The target is the bacterial plasmid maintenance system killer protein.

Target sequence: MHILYQTNWLKKACMNAAIARRLWGAPCAAKLAQRLDELEAAYVLADIRNLPGPKCHELAGSMSGMLSVHLSGGLRLVFEPADAIPPRKPDGGLDWTKVTAIRLLKVVDYH

Starting binder sequence: SKEELRRLLKRLGKTFQEFYEAGKAMDFAGVMEEQAKKAGMSKADLFDELFDYLVDNGVSGPALMAFTNVAQNSQ

Predicted complex (target, then binder):
């Protein structure tokens, strides 16, 4: 998929292993690199749903319309569809088979 | 000017460290908004410049992560 970045500092942190290790630690930085490779190699977002490691799912509440993939520990990479109008199924849910571009937003700590 | 920006970033780096040490890192967003207006810069641009400054000046991983949390929540 096409990968966009919300901010220049996030792009720098994701693309520079030394910065990522400093921010989030070595295990998380290694997982981040792996997740970026998986996301780039996927043709559509649906390709990520079948991978057990990412645990990719849609977020609720204040982050409704966003998704996340697991990094390490409680850390997750949060992103959104980069389409101006996110593709919808007839039931109104996000159509993962039609998402071809994403925008990375932040790294957050969950449980 | 470059010199004015460099002096501003040095002052902001010190100020961020003080807010972080006091457990008040999230309050630093207001300082960034005010200083961006005074400098005629967007908040996003000032956050990017200060991020580079903190990285280049060896700020600790935990402090740098706290800075990115402030930047993420400041839009």

All structures and changes in binding described here are computed predictions, not measurements.

## Mutant 1: M65S

The predicted effect of M65S is positive. In the binder's fourth helix, Met65 rests against target Trp24, whereas serine contacts target Leu23 and hydrogen-bonds to its backbone. The new bond may help, as may simply removing methionine. This mutant becomes the reference, the design on which further mutations are made and judged.

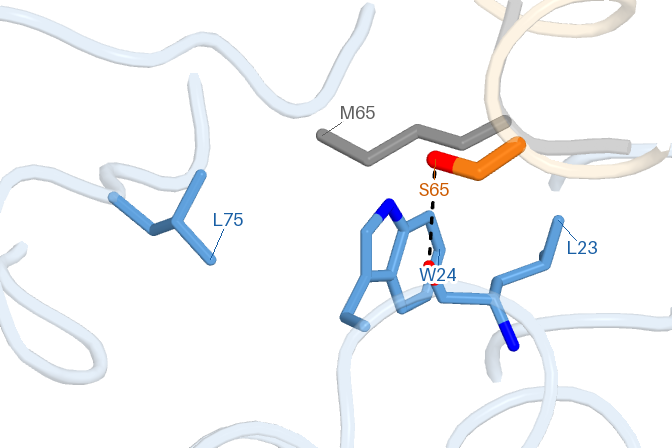
M65S beside target Leu23, Trp24 and Leu75, with the old side chain gray, the new one orange and target residues blue. These views use one predicted model apiece and draw its polar contacts as dashes; only those that persist from model to model count as bonds in the text.

## Mutant 2: V31F, F51L, T68Y

With V31F, F51L and T68Y together, the modelled interface deteriorates sharply. Binder position 31, in helix 2, makes no stable target contact either way, and position 51, in helix 3, still touches target Trp9. Tyr68 keeps threonine's contacts with target Trp9 and Leu23 and adds Trp24.

Binder Gln75 also reaches Trp9, while Asp48 trades its hold on target Asn8 and the Trp9 backbone for a salt bridge to Lys12. Added contacts evidently guarantee nothing, and no single mutation can be blamed.

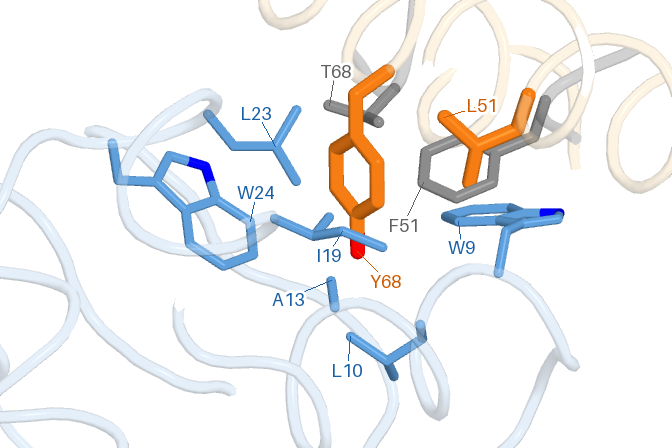
T68Y and F51L with target Trp9, Ile19, Leu23 and Trp24.

## Mutant 3: F51L, S65M, Q72Y

Combining F51L, S65M and Q72Y gives a far poorer predicted binder. In the reference, Phe51 touches target Trp9, Ser65 bonds to the target's Leu23 backbone, and Gln72 bonds to its Val107 backbone. The mutant cannot be placed reliably on the target, so the fate of these interactions is unknown.

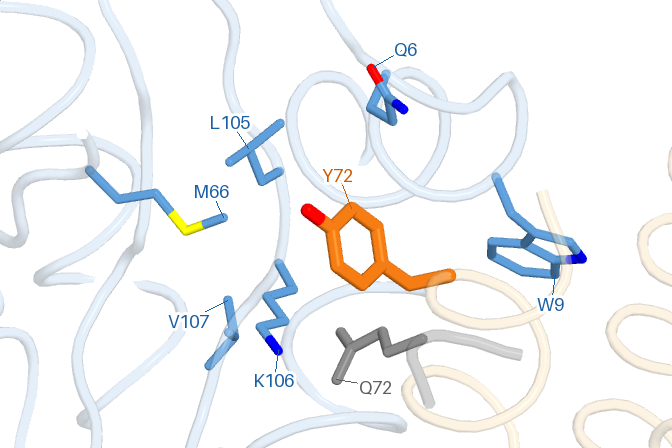
Q72Y near target Trp9, Leu105, Lys106 and Val107.

## Mutant 4: G61S

G61S leaves predicted binding about the same. Gly61, in binder helix 4, only grazes target Arg22. Serine makes fuller contact, and binder Phe51 gains target Leu23. Neither addition brings a clear benefit, so the reference keeps glycine.

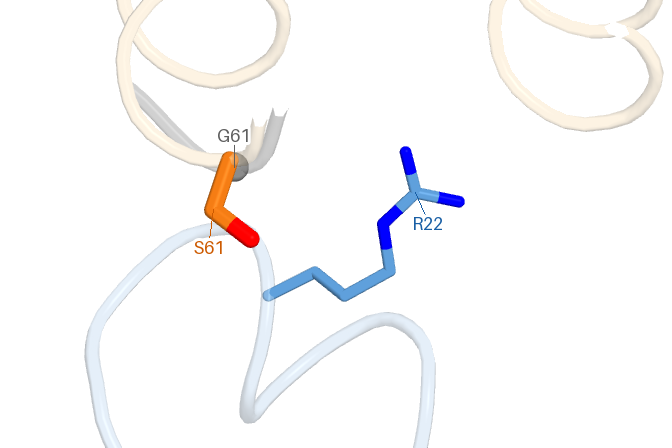
G61S beside target Arg22.

## Mutant 5: G58I, L64W, A71Y

A mutant carrying G58I, L64W and A71Y is much less likely to bind, by the model. Beforehand, the binder's loop residue Gly58 skims target Arg22, while in helix 4 Leu64 meets target Arg22 and Leu23, and Ala71 meets target Trp9. All the replacements add bulk, so crowding is plausible, but no dependable bound arrangement emerges to confirm it.

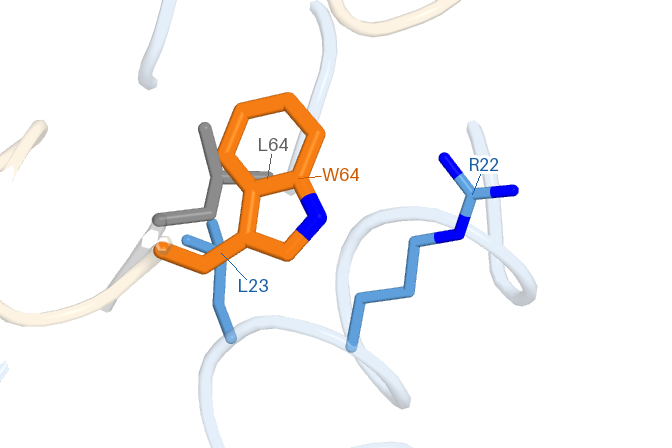
L64W with target Arg22 and Leu23.

## Mutant 6: Q72Y

On its own, Q72Y has a strongly negative predicted effect. Gln72, in binder helix 4, lies against target Trp9 and Lys106 and hydrogen-bonds to the Val107 backbone. Tyrosine touches target Leu105 and Lys106 but lacks that bond, and binder Ser65 and Thr68 lose their packing against target Leu23. A flexible amide probably suits this target strand better than a bulky ring.

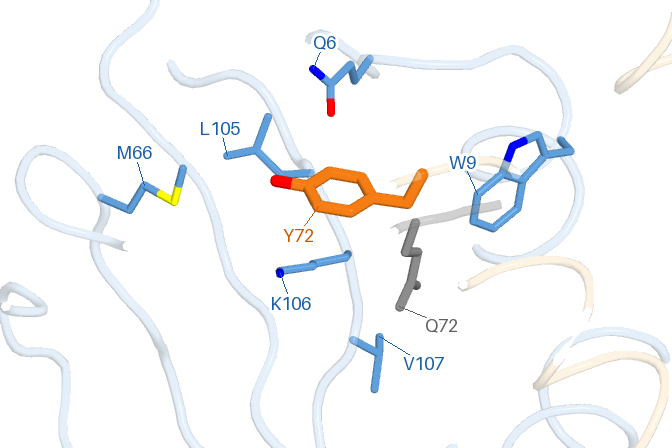
Q72Y among target Trp9, Leu105, Lys106 and Val107.

## Mutant 7: L64V

L64V makes a poorer predicted binder. The binder's leucine spans target Arg22 and Leu23, but the shorter valine reaches only Leu23. Binder Phe51 picks up Leu23 without making up the difference. Lost reach is a likely cause, and valine's lower preference for helices may contribute.

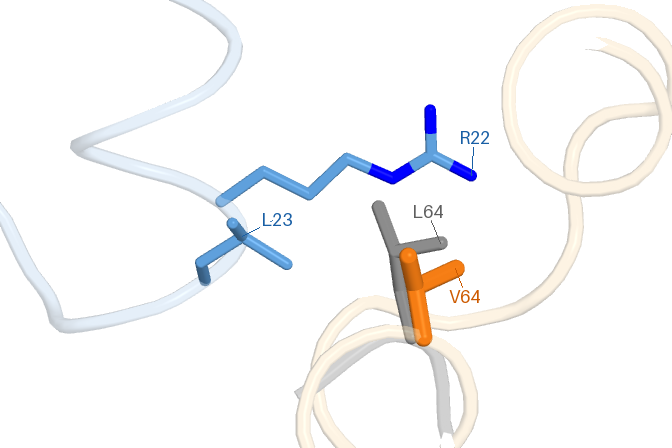
L64V beside target Arg22 and Leu23.

## Mutant 8: V59K, T68W, Q72F

Together, V59K, T68W and Q72F make binding far less likely, by the model. In the reference, the backbone of loop residue Val59 bonds to target Arg22, and Thr68 touches target Trp9 and Leu23. Phenylalanine cannot reproduce Gln72's side-chain hydrogen bond to target Val107, but with no trustworthy model of this complex, the cause stays unresolved.

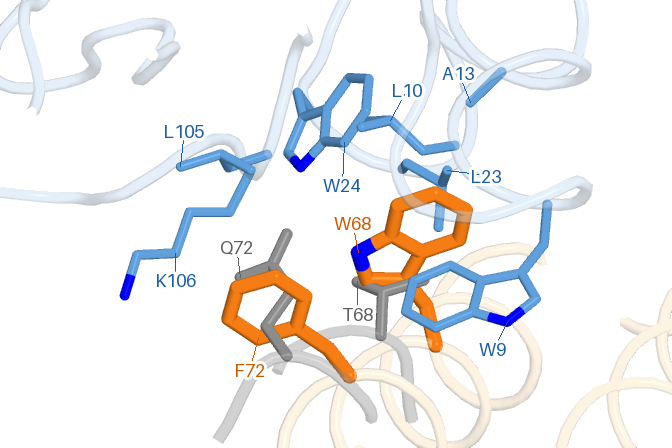
T68W and Q72F with target Trp9, Leu23, Trp24 and Lys106.

## Mutant 9: D48A

The modelled interface deteriorates greatly with D48A. Asp48, in binder helix 3, contacts target Asn8 and hydrogen-bonds to the Trp9 backbone. Alanine makes no lasting target contact, and binder Ala71 also loses Trp9. The carboxylate appears to anchor the binder at the start of this target helix, a job a methyl group cannot do.

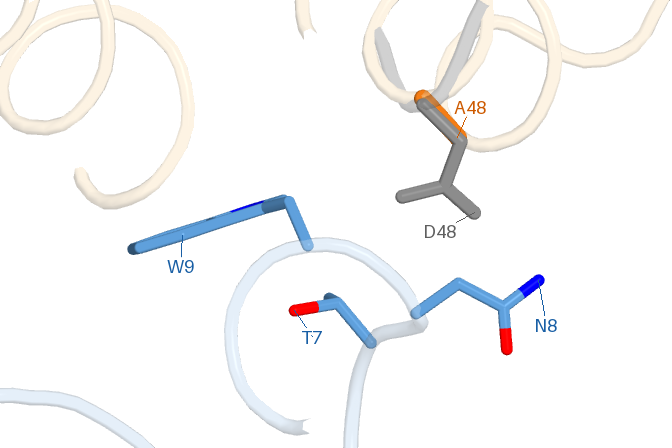
D48A near target Thr7, Asn8 and Trp9.

## Mutant 10: T68I

For T68I, the predicted effect is negative. Isoleucine touches the same target residues as threonine, Trp9 and Leu23, so its greater hydrophobicity reaches nothing new. Binder Asp48 gains a salt bridge to target Lys12 but leaves Asn8, while binder Ser65 and Ala71 lose packing against Leu23 and Trp9, respectively. Isoleucine may be unsettling its neighbors. The reference still carries only M65S.

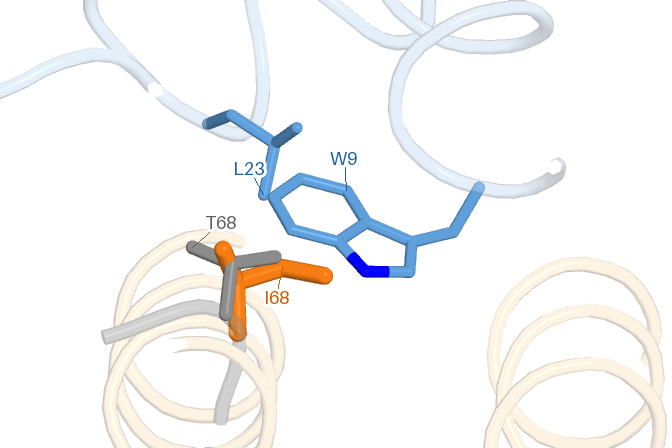
T68I with target Trp9 and Leu23.

## Mutant 11: M26D, F47Y, S65Y

M26D, F47Y and S65Y together yield a better predicted binder. Binder positions 26 (helix 2) and 47 (helix 3) have no consistent target contact before or after. Tyr65 gives up serine's hydrogen bond but lies against both Leu23 and Trp24 of the target. Binder Phe51 and Val55 also gain target Leu23 and Ile19, respectively. Broader hydrophobic packing may explain the gain, though no mutation is isolated. All three enter the reference.

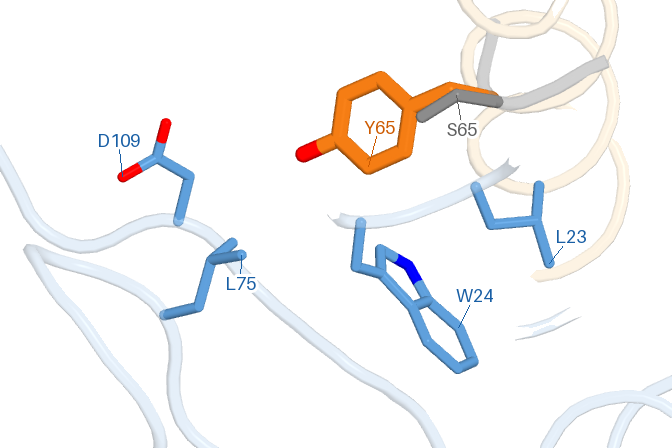
S65Y with target Leu23, Trp24, Leu75 and Asp109.

## Mutant 12: T68F

With T68F, the modelled interface improves. Where threonine touches target Trp9 and Leu23, phenylalanine also reaches Leu10, Ala13 and Trp24, suggesting that its ring fills a hydrophobic pocket.

Binder Tyr47 and Gln75 now meet Trp9, and Asp48 swaps its bond to the Trp9 backbone for a salt bridge to target Lys12. Binder Phe51 loses Leu23, and Gln72 loses Trp9. This mutant becomes the reference. The contrast with Tyr68 in mutant 2 could reflect either tyrosine's hydroxyl or the accompanying mutations.

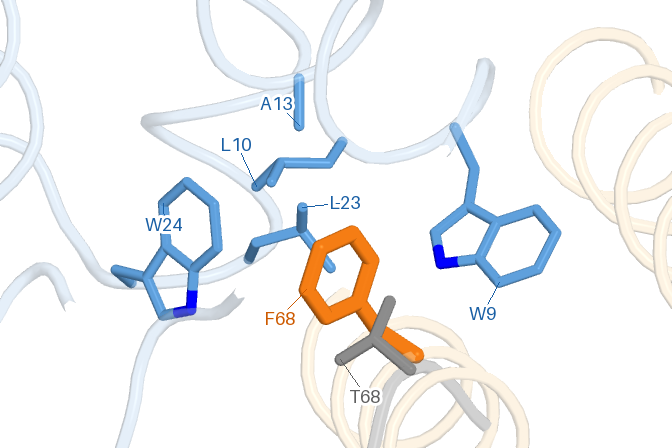
T68F among target Trp9, Leu10, Ala13, Leu23 and Trp24.

## Mutant 13: F51H

F51H produces a much poorer predicted binder. Binder Phe51 sits against target Trp9, Lys12 and Ile19, whereas the histidine mutant has no reliable placement on the target. A smaller, more polar ring probably matches this largely nonpolar surface badly.

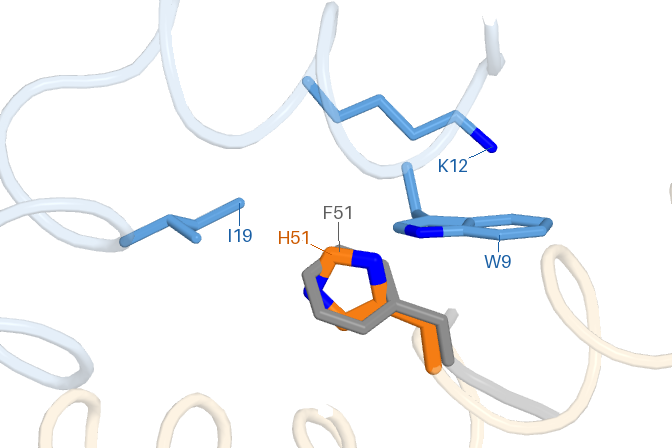
F51H laid onto the reference's pose, with target Trp9, Lys12 and Ile19.

## Mutant 14: F68N

The predicted effect of F68N is strongly negative. Of the target pocket around phenylalanine, asparagine retains only Leu23, and binder Phe51 loses target Lys12. This supports the inference that the pocket favors a large nonpolar ring.

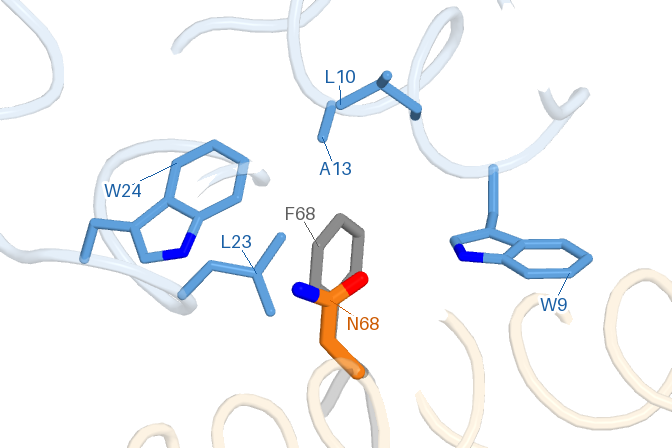
F68N with target Trp9, Leu10, Ala13, Leu23 and Trp24.

## Mutant 15: Y65A

By the model, Y65A is about as likely to bind as the reference. Binder Tyr65 now rests on target Trp24, while alanine touches target Leu23 instead. The ring therefore seems dispensable with Phe68 present, although the reference keeps it.

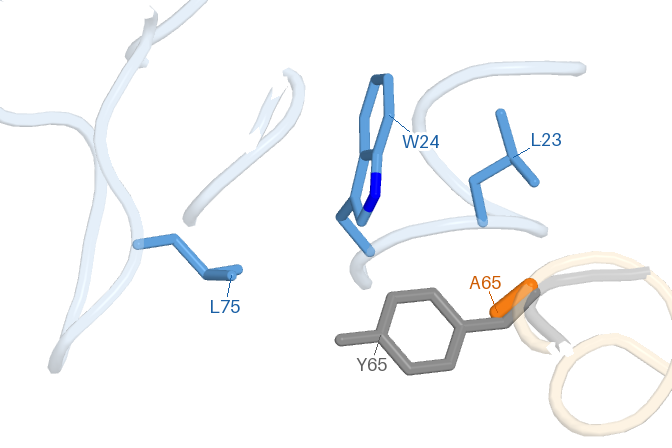
Y65A near target Leu23, Trp24 and Leu75.

## Mutant 16: Y65M

Under Y65M, the modelled interface deteriorates. Methionine exchanges target Trp24 for Leu23, and binder Gln72 loses its packing against target Lys106. Alanine makes the same exchange without penalty, so the cost may lie in methionine's flexibility or in the disturbance at Gln72.

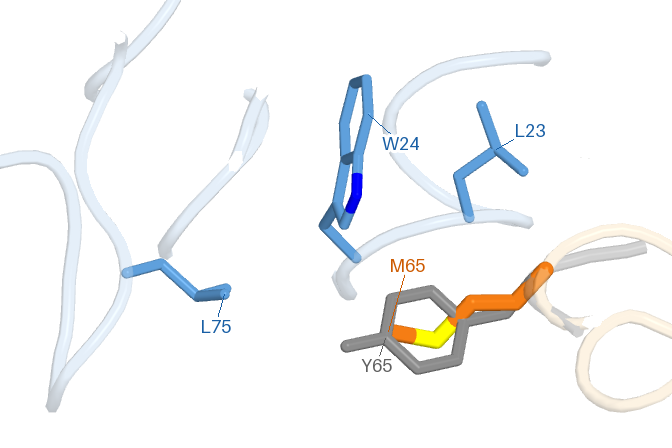
Y65M beside target Leu23, Trp24 and Leu75.

## What the predictions favor

The best design is mutant 12, a far better predicted binder than the starting sequence. It carries M26D, F47Y, M65Y (by way of serine) and T68F.

Final binder sequence: SKEELRRLLKRLGKTFQEFYEAGKADDFAGVMEEQAKKAGMSKADLYDELFDYLVDNGVSGPALYAFFNVAQNSQ

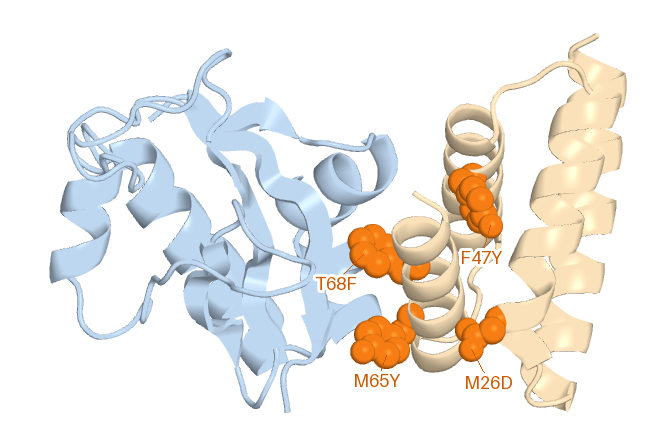
The final complex, with the target pale blue, the binder pale orange and side chains that differ from the start as orange spheres.

The predictions favor a binder whose third and fourth helices cover the target's hydrophobic surface around Trp9, Ile19, Leu23 and Trp24. Phenylalanine is preferred at binder positions 51 and 68, and leucine at 64, where it reaches target Arg22 as well as Leu23.

Polar contacts frame this core. Binder Asp48 hydrogen-bonds to target Asn8 and joins binder Asp52 in salt bridges to target Lys12, while binder Gln72 bonds to the target's Val107 backbone. The backbones of binder Val55 and Val59 hold target Arg22. Binder position 65 is more permissive, accommodating serine, tyrosine or alanine in the designs where they appear.

The predictions argue against methionine at 65, histidine at 51, valine at 64, isoleucine or asparagine at 68, tyrosine at 72 and removal of the carboxylate at 48. They reward nonpolar bulk where it fills the target's pocket, with the polar anchors around it kept in place.